# Side-chain swaps in an antibody Fv against the SurA PpiC domain

The target is the PpiC domain of the chaperone SurA from Xylella fastidiosa. The modelled site spans several strands, neighbouring loops and a stretch of helix.

Target sequence: ATEYHARHILVRITEKQKEAEAKAKIDTLRARIAGGADFQTVARESSEDANNSNQGGDLGWFPSDAFGADFGNHVKALADGNVSEPFRSAAGWHIVQRLG

Starting Fv: VH: QVQLVESGGGVVRPGRSLRLSCAASGFTFSDYEMNWVRQAPGKGLEWVAYISAEGDTKYYRDSVKGRFTISRDDSKNTLYLQMNSLRTEDTAVYYCARVRKPDSFSSNTPSGMDVWGLGTTVTVSS VL: DIVMTQSPLSLSVTPGEPASISCRSSQSPRYSRYPTFLDWYLQKPGHSPQLLIYLASNRASGVPDRFSGSGSGTEYTLKISRVEAEDVGVYYCMQSIQHPRTFGQGTKLEIK

The predicted pose of the binder on its target:
């Protein structure tokens, strides 16, 4: 089975951080990365996925549907090194960088 | 009350078509991956088709591929199974089922069908 | 396709006694360090299936703690520590590591 290596930043949708606020926040983070900020540094500072934020958002190697087929498709669509545009999941808004 | 309710089953001759519907209520339907699972009389469970939450990824068991189409309409909270060129071996109770989503994104994988409908019966006979 | 083989296919248990159902997969339902994509379902007579265990060992919401799942490699087990009358039905394992998803053939549990 195909495996990918990626890191990600999550901005959650919660009772205190609704759809529009979460979208605005992830867009700001994406713009910082496009402007040259280090992805791992932004993840440590701002990612709301507590399982990996202090590791620069690193998800390690994972099979294509470990985080659902839709997440895997967003990673699959990237060349190695590339960073996605923001995309939505049930958890909130993501940016992902494919590493392999 | 989280609920799935199937409809559209019936008795048809081989070669005909049916469309099954599965109405979802009590949860945010667009967040969830969905399956159709069937059970022939007196037999075990058999997975039929899968659709991802965004609807972009679909999988089918080989015996229905090219004949059945899974789809979803999130504005109507409804899952569909279009069944063309029906065969006697398609006779079964058809269930729609919701795939569990994890409590946090990276803690667990979406897996497990945690909500099932009551089923709708499809009988294909000459 | 991954073939899931359950044993026994039928099981008769005295109330209050333990029960154990095995599920063998033709390929491991586990990647590396990731979860094991193996679920257990119960279908009570006249009812739709219900999820008991997901990812090999996690109990679904509302499932009594007398149900537990374990295993590794290609061999997985569902245990019921003390069988109750409400536990009668057919138990299925299912792999979800790949498509097509496949179920075991089922294990019918009856009260002796």
């Amino acid at each position: 089975a195909t495996e990918y290596h990626a890191r990600h930043i999550l901005v959650r949708i919660t009772e205190k951080q609704k759809e529009a606020e979460a979208k605005a926040k992830i867009d700001t983070l994406r713009a910082r990365i496009a402007g040259g900020a280090d992805f791992q540094t932004v993840a440590r500072e701002s990612s709301e996925d507590a399982n990996n934020s202090n590791q620069g958002g690193d998800l390690g190697w994972f099979p294509s549907d470990a985080f659902g087929a839709d997440f895997g498709n967003h990673v699959k669509a990237l060349a190695d090194g590339n960073v996605s545009e923001p995309f939505r999941s049930a958890a909130g808004w993501h940016i992902v960088q494919r590493l392999g | 009350q989280v609920q799935l309710v199937e409809s559209g089953g019936g008795v048809v001759r081989p070669g005909r078509s049916l469309r099954l519907s599965c109405a979802a209520s009590g949860f945010t339907f667009s967040d969830y991956e969905m399956n159709w699972v069937r059970q022939a009389p007196g037999k075990g469970l058999e997975w039929v088709a899968y659709i991802s939450a965004e609807g972009d990824t679909k999988y089918y068991r080989d015996s229905v591929k090219g004949r059945f189409t899974i789809s979803r309409d999130d504005s109507k909270n409804t899952l569909y199974l279009q069944m063309n060129s029906l065969r006697t071996e398609d006779t079964a109770v058809y269930y729609c089922a919701r795939v569990r989503k994890p409590d946090s994104f990276s803690s667990n994988t979406p897996s497990g069908m945690d909500v099932w409908g009551l089923g709708t019966t499809v009988t294909v006979s000459s | 396709d991954i073939v899931m083989t359950q044993s026994p296919l039928s099981l008769s248990v005295t109330p209050g006694e333990p029960a154990s159902i095995s599920c063998r997969s033709s390929q491991s339902p586990r990647y590396s360090r990731y979860p094991t994509f193996l679920d257990w379902y119960l279908q009570k007579p006249g009812h739709s299936p219900q999820l008991l265990i997901y990812l090999a060992s996690n109990r679904a919401s509302g499932v009594p703690d007398r149900f537990s799942g374990s295993g590794s490699g290609t061999e997985y087990t569902l245990k019921i520590s003390r069988v109750e009358a409400e536990d009668v039905g057919v138990y299925y394992c299912m792999q979800s590591i790949q498509h097509p998803r496949t179920f075991g053939q089922g294990t019918k549990l009856e009260i002796k």

Every structure and effect described here comes from computer prediction, not measurement. Binder residues are marked HC (heavy chain) or LC (light chain), and unmarked residues belong to the target. Numbering is sequential along each chain. Each mutant is compared with the parent, meaning the best design so far.

## 1. LC R33N

With LC R33N, the modelled binder probably holds the target less firmly. LC Arg33, in CDR-L1, hydrogen bonds to the backbone of Trp61, whereas asparagine finds no lasting partner, perhaps because it is too short. Arginine stays.

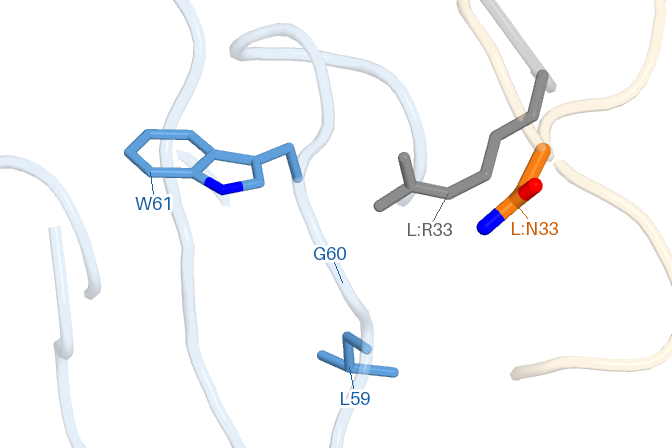
LC R33N near Leu59, Gly60 and Trp61, with the old side chain gray, the new one orange and target residues blue. Dashes in these pictures mark polar contacts in a single prediction; only those that persist from model to model count as bonds in the text.

## 2. LC P29Y

For the LC P29Y mutant, we'd expect stronger binding than the parent's. Proline at this CDR-L1 position has no consistent contact with the target. Tyrosine rests against Pro63, and nearby LC Tyr31 picks up Glu3. Aromatic rings often pair well with proline, which plausibly explains the gain. The swap is carried forward.

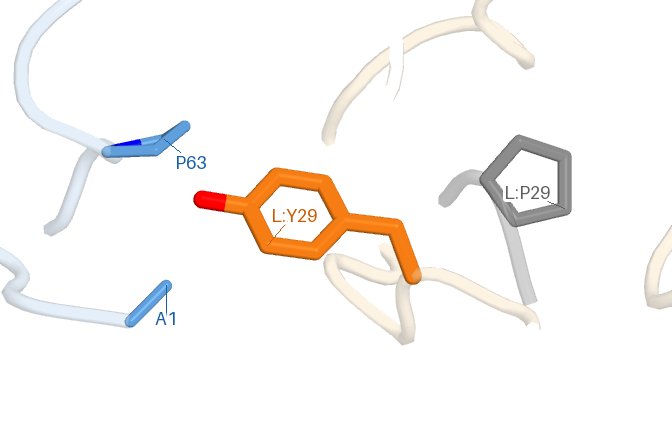
LC P29Y with target Ala1 and Pro63.

## 3. HC S104H

After HC S104H, predicted affinity is about the same. Serine in this CDR-H3 position only grazes Asn51, and histidine only grazes Arg12. Neither seems to contribute much, and the parent is unchanged.

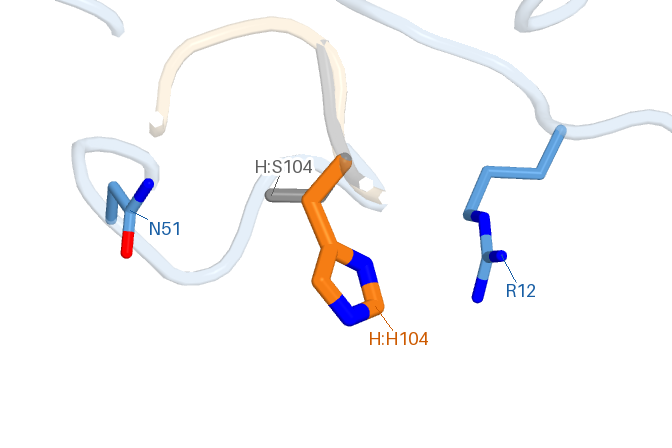
HC S104H with target Arg12 and Asn51.

## 4. HC F105N

The predicted effect of HC F105N is a large drop in binding. HC Phe105, in CDR-H3, nestles among His8, Phe67, Phe71, Ala91 and His94. With asparagine, the binder cannot be placed reliably, so there are no new contacts to read. A small polar amide is presumably a poor substitute for a ring in this largely aromatic pocket. Phenylalanine stays.

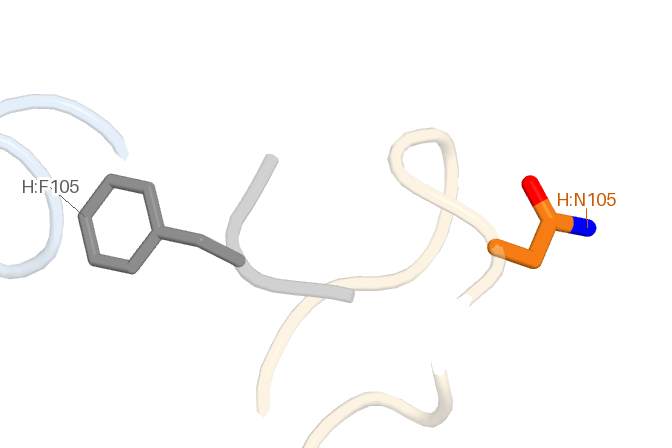
HC F105N, with the old binder laid onto the new pose and no target residue close enough to draw.

## 5. HC E54L

For HC E54L, the computed verdict is better. HC Glu54, in CDR-H2, hydrogen bonds to His74 but puts its negative charge beside Asp70. Leucine gives up the His74 bond, keeps the backbone hydrogen bond and packing with Asp70, and also lies against Arg88 and Ser89.

The added packing and removal of an awkward carboxylate seem to outweigh several costs: HC Asp56 now sits near Asp70, HC Ala53 loses its bond to that residue, and HC Asp31 and HC Lys101 leave Ala90. This mutant becomes the parent.

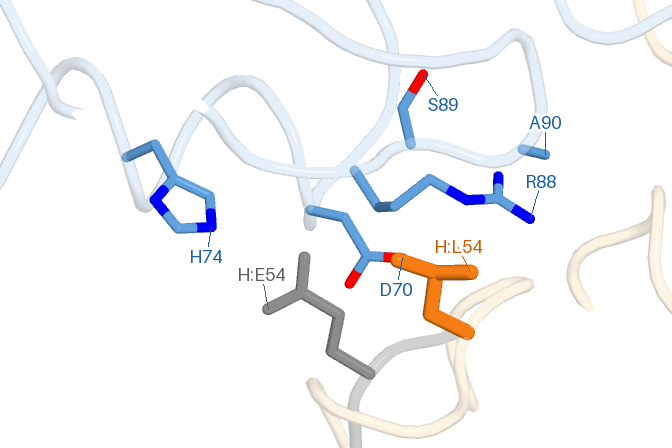
HC E54L with target Asp70, His74, Arg88 and Ser89.

## 6. HC E33R

The prediction places HC E33R far below the parent. HC Glu33, in CDR-H1, only brushes Gly68 and Ala69, yet the arginine mutant has no dependable binding geometry. Such light contacts don't explain the loss, though extra bulk or the reversed charge might. Glutamate stays.

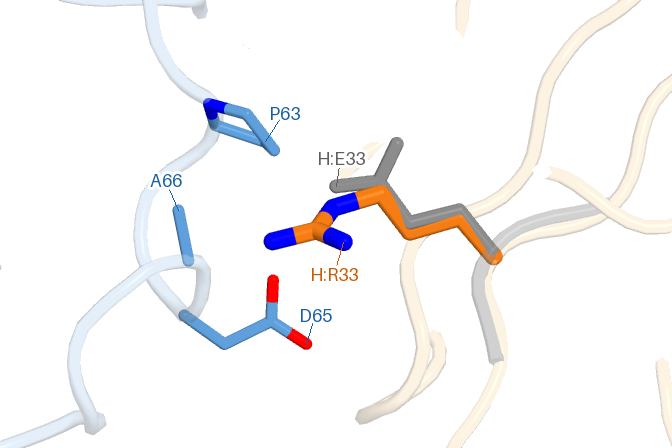
HC E33R near target Pro63, Asp65 and Ala66, with the old binder laid onto the new pose.

## 7. LC Y31V

With LC Y31V, the binder is predicted to hold on about as firmly. Tyrosine at this CDR-L1 position touches Ala1, Glu3 and Pro63. Valine sits against Glu3 and Trp61, and its backbone bonds to Glu3. Neighbouring residues gain hydrogen bonds while HC Leu54 loses hold of Asp70, so this looks like an even trade. The parent keeps tyrosine.

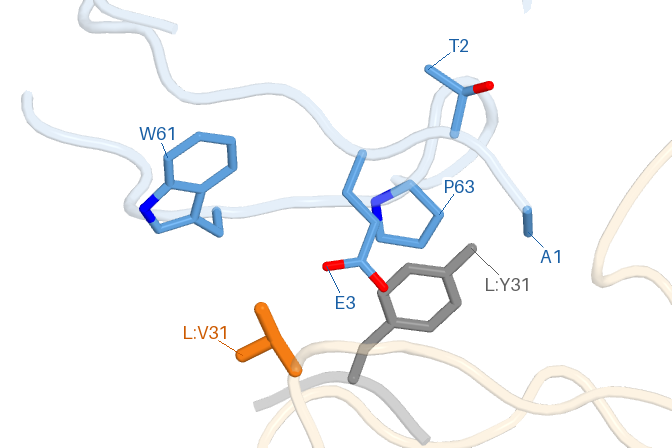
LC Y31V with target Ala1, Glu3, Trp61 and Pro63.

## 8. HC T109L

For HC T109L, we'd expect tighter binding than the parent's. Threonine in this CDR-H3 position touches Ala66 and hydrogen bonds to its backbone. Leucine cannot make that bond, but it covers both Ala66 and Phe67, while HC Pro110 loses its Phe67 contact.

A larger nonpolar side chain seems to suit this hydrophobic stretch of loop. Hydrogen bonds also shift elsewhere, including new ones from HC Tyr59 to Asn73 and LC Gln27 to Ala1, so the benefit may not be entirely local. The swap is carried forward.

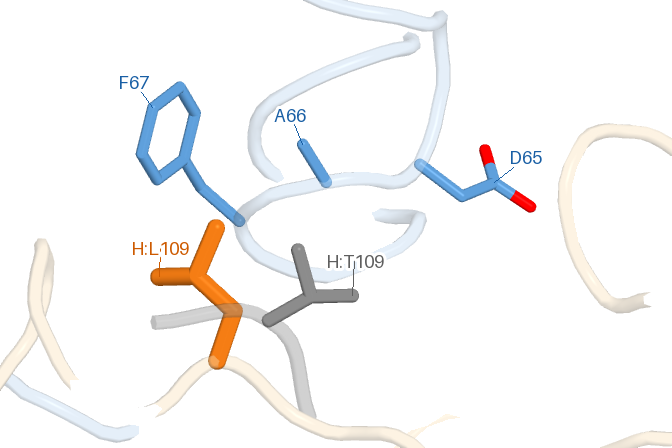
HC T109L with target Asp65, Ala66 and Phe67.

## 9. LC S32Y

After LC S32Y, predicted affinity is lower. LC Ser32 ties CDR-L1 to the target's strands, bonding to Glu3 through its own backbone and also to the backbone of Trp61. Tyrosine keeps neither link, and LC Tyr29 slips off Pro63. The ring is likely too bulky here, and serine stays.

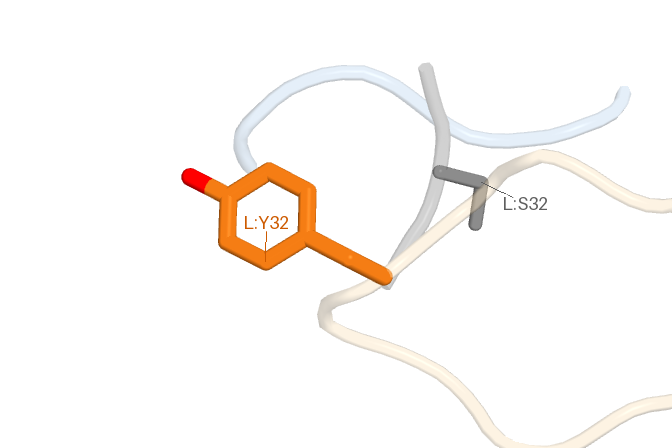
LC S32Y, with the old binder overlaid on the new pose and no target residue near enough to show.

## 10. HC L54E

HC L54E sharply reduces modelled binding. Restoring glutamate removes the packing against Arg88 and Ser89 and again brings this position's charge up to Asp70. The earlier Ala90 contacts return but apparently cannot compensate, in agreement with the forward swap. Leucine stays.

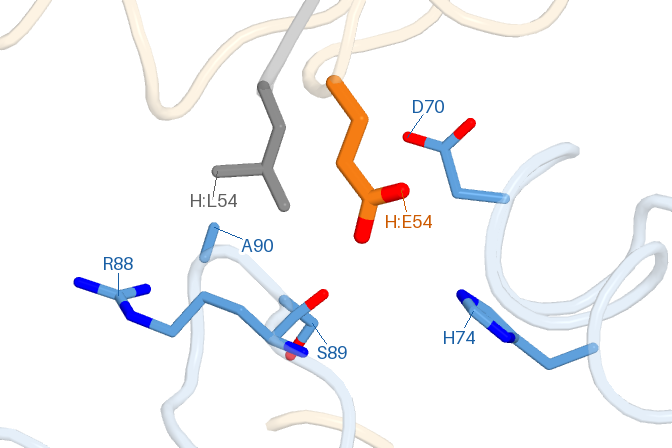
HC L54E with target Asp70, Arg88, Ser89 and Ala90.

## 11. HC L54G

On HC L54G, the computed call is worse. Glycine makes a backbone hydrogen bond to Asp70 but has no side chain to lay against Asp70, Arg88 or Ser89. This suggests that leucine contributes through its packing, beyond simply being uncharged. The parent stands.

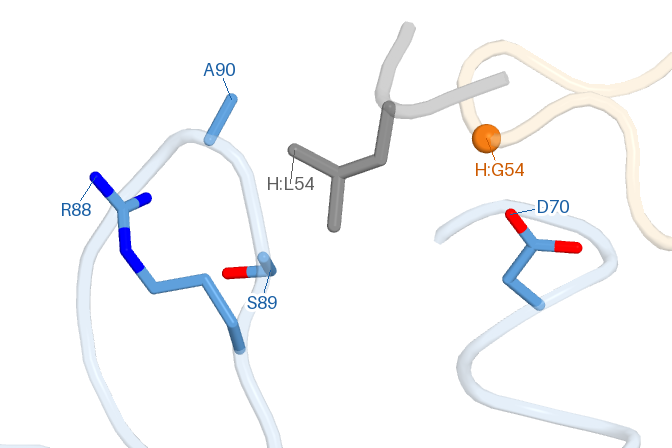
HC L54G with target Asp70, Arg88 and Ser89.

## 12. LC Y31I

LC Y31I ranks below the parent in predicted binding. In the current parent, LC Tyr31 lies against Glu3 and Trp61. Isoleucine retains the backbone bond to Glu3 but leans on Pro63 instead, and LC Arg30 loses its own bond to Glu3.

Valine, tolerated in an earlier parent, did touch Glu3 and Trp61, so fitting that spot may matter more than being aromatic. Tyrosine stays.

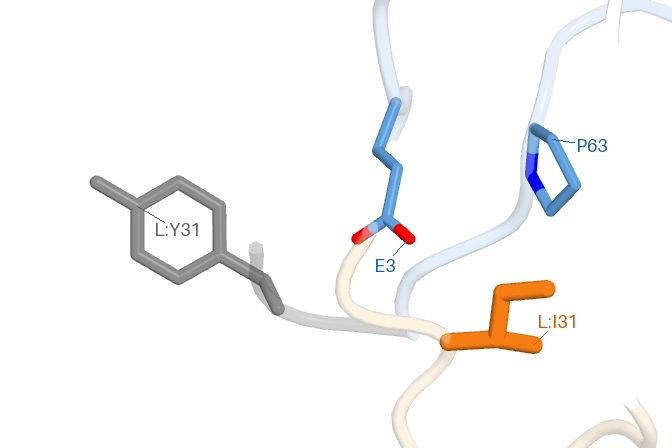
LC Y31I near target Glu3 and Pro63, with the old binder laid onto the new pose.

## 13. HC L54Q

With HC L54Q, the modelled grip on the target is far weaker. Glutamine still touches Asp70 and bonds to it through the backbone, but misses Arg88 and Ser89. Since glutamine is neutral, charge repulsion cannot be the whole story at this position. Both long polar side chains cost more than glycine, perhaps because partly burying a polar group carries its own penalty. Leucine is retained.

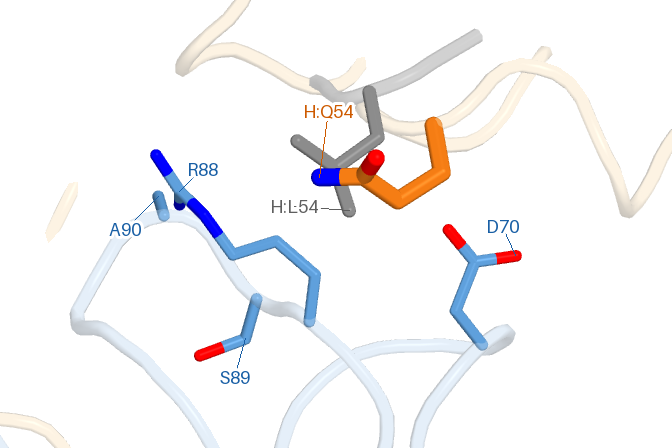
HC L54Q with target Asp70, Arg88, Ser89 and Ala90.

## 14. LC Q98H

For LC Q98H, we'd expect weaker binding than the parent's. LC Gln98, in CDR-L3, hydrogen bonds to the backbone of Thr2. Histidine makes no stable contact, possibly because its rigid ring cannot reproduce the flexible amide's geometry. HC Tyr59 also trades Asn73 for Asp65 and Ala69. The swap is dropped.

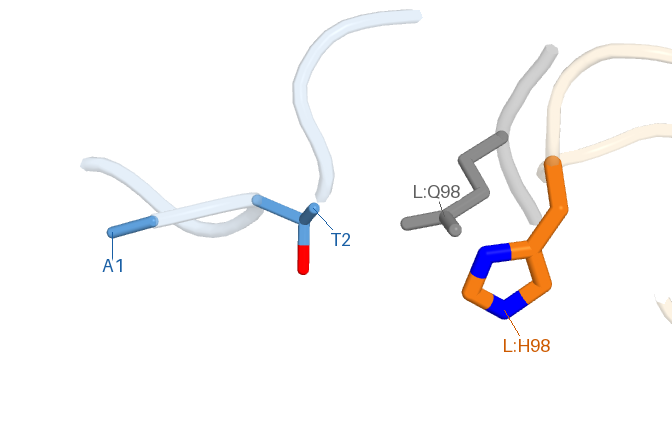
LC Q98H with target Ala1 and Thr2.

## 15. LC R101Q

After LC R101Q, computed affinity is essentially unchanged. LC Arg101, in CDR-L3, forms a salt bridge with Asp65, and glutamine puts nothing in its place. The bridge may be worth little, or new packing elsewhere, such as HC Leu54 against Ala90, may offset its loss. The parent keeps arginine.

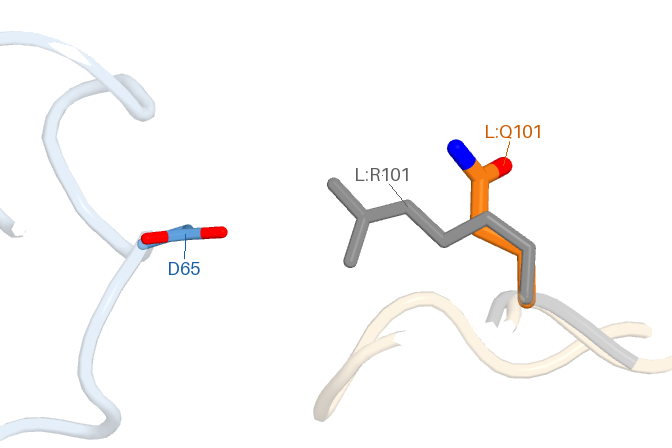
LC R101Q with target Asp65.

## 16. HC S107L

The predicted effect of HC S107L is a steep loss of binding. Serine in this CDR-H3 position makes only glancing contact with Asn51, yet the leucine mutant yields no trustworthy pose. The contacts don't account for this, although the loop may need a small or polar residue to hold its shape. Serine stays.

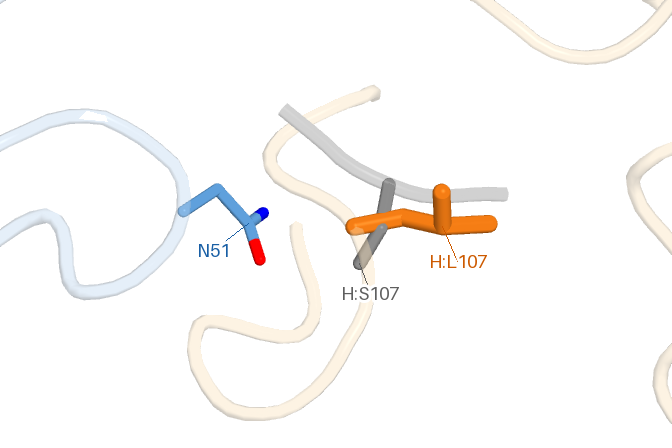
HC S107L with target Asn51.

## 17. HC L109I

For HC L109I, the computed verdict is far worse. Leucine reaches Ala66 and Phe67, while isoleucine reaches only Ala66. Isoleucine and the original threonine both branch at the beta carbon and both miss Phe67, which suggests that shape matters as well as hydrophobicity. That lost contact may not explain the full size of the drop. Leucine stays.

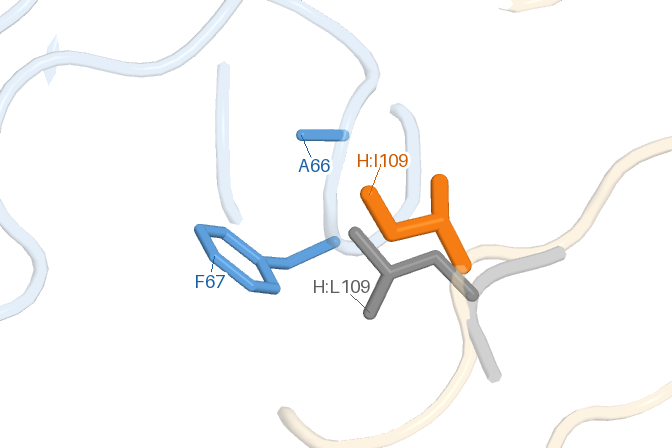
HC L109I with target Ala66 and Phe67.

## The best design and what this target wants

The best design is mutant 8, which combines LC P29Y with HC E54L/T109L. Its predicted binding is far better than the starting Fv's, and its interface is modelled with confidence.

Final Fv: VH: QVQLVESGGGVVRPGRSLRLSCAASGFTFSDYEMNWVRQAPGKGLEWVAYISALGDTKYYRDSVKGRFTISRDDSKNTLYLQMNSLRTEDTAVYYCARVRKPDSFSSNLPSGMDVWGLGTTVTVSS VL: DIVMTQSPLSLSVTPGEPASISCRSSQSYRYSRYPTFLDWYLQKPGHSPQLLIYLASNRASGVPDRFSGSGSGTEYTLKISRVEAEDVGVYYCMQSIQHPRTFGQGTKLEIK

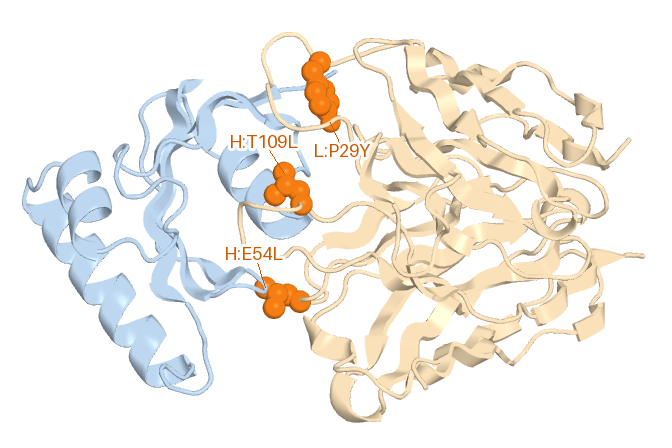
The whole final complex, with the target pale blue, the binder pale orange and side chains that differ from the start as orange spheres.

On the heavy chain, the predictions favor well-fitted nonpolar side chains: phenylalanine at HC 105 in the aromatic pocket, leucine at HC 109 over Ala66 and Phe67, and leucine at HC 54 against Asp70, Arg88 and Ser89.

On the light chain, they favor tyrosine at LC 29 against Pro63, a residue at LC 31 that fits against Glu3 and Trp61, and hydrogen bonds to the target's backbone from LC Ser32, LC Gln98 and probably LC Arg33. There is some latitude at HC 104, which accepts histidine, and at LC 101, which accepts glutamine.

The predictions argue against glutamate, glutamine or glycine at HC 54, a small polar residue at HC 105, beta branching at HC 109 and a bulky ring at LC 32. They also favor leaving HC Glu33 and HC Ser107 alone: both hardly meet the target, yet the larger replacement tried at each is very costly.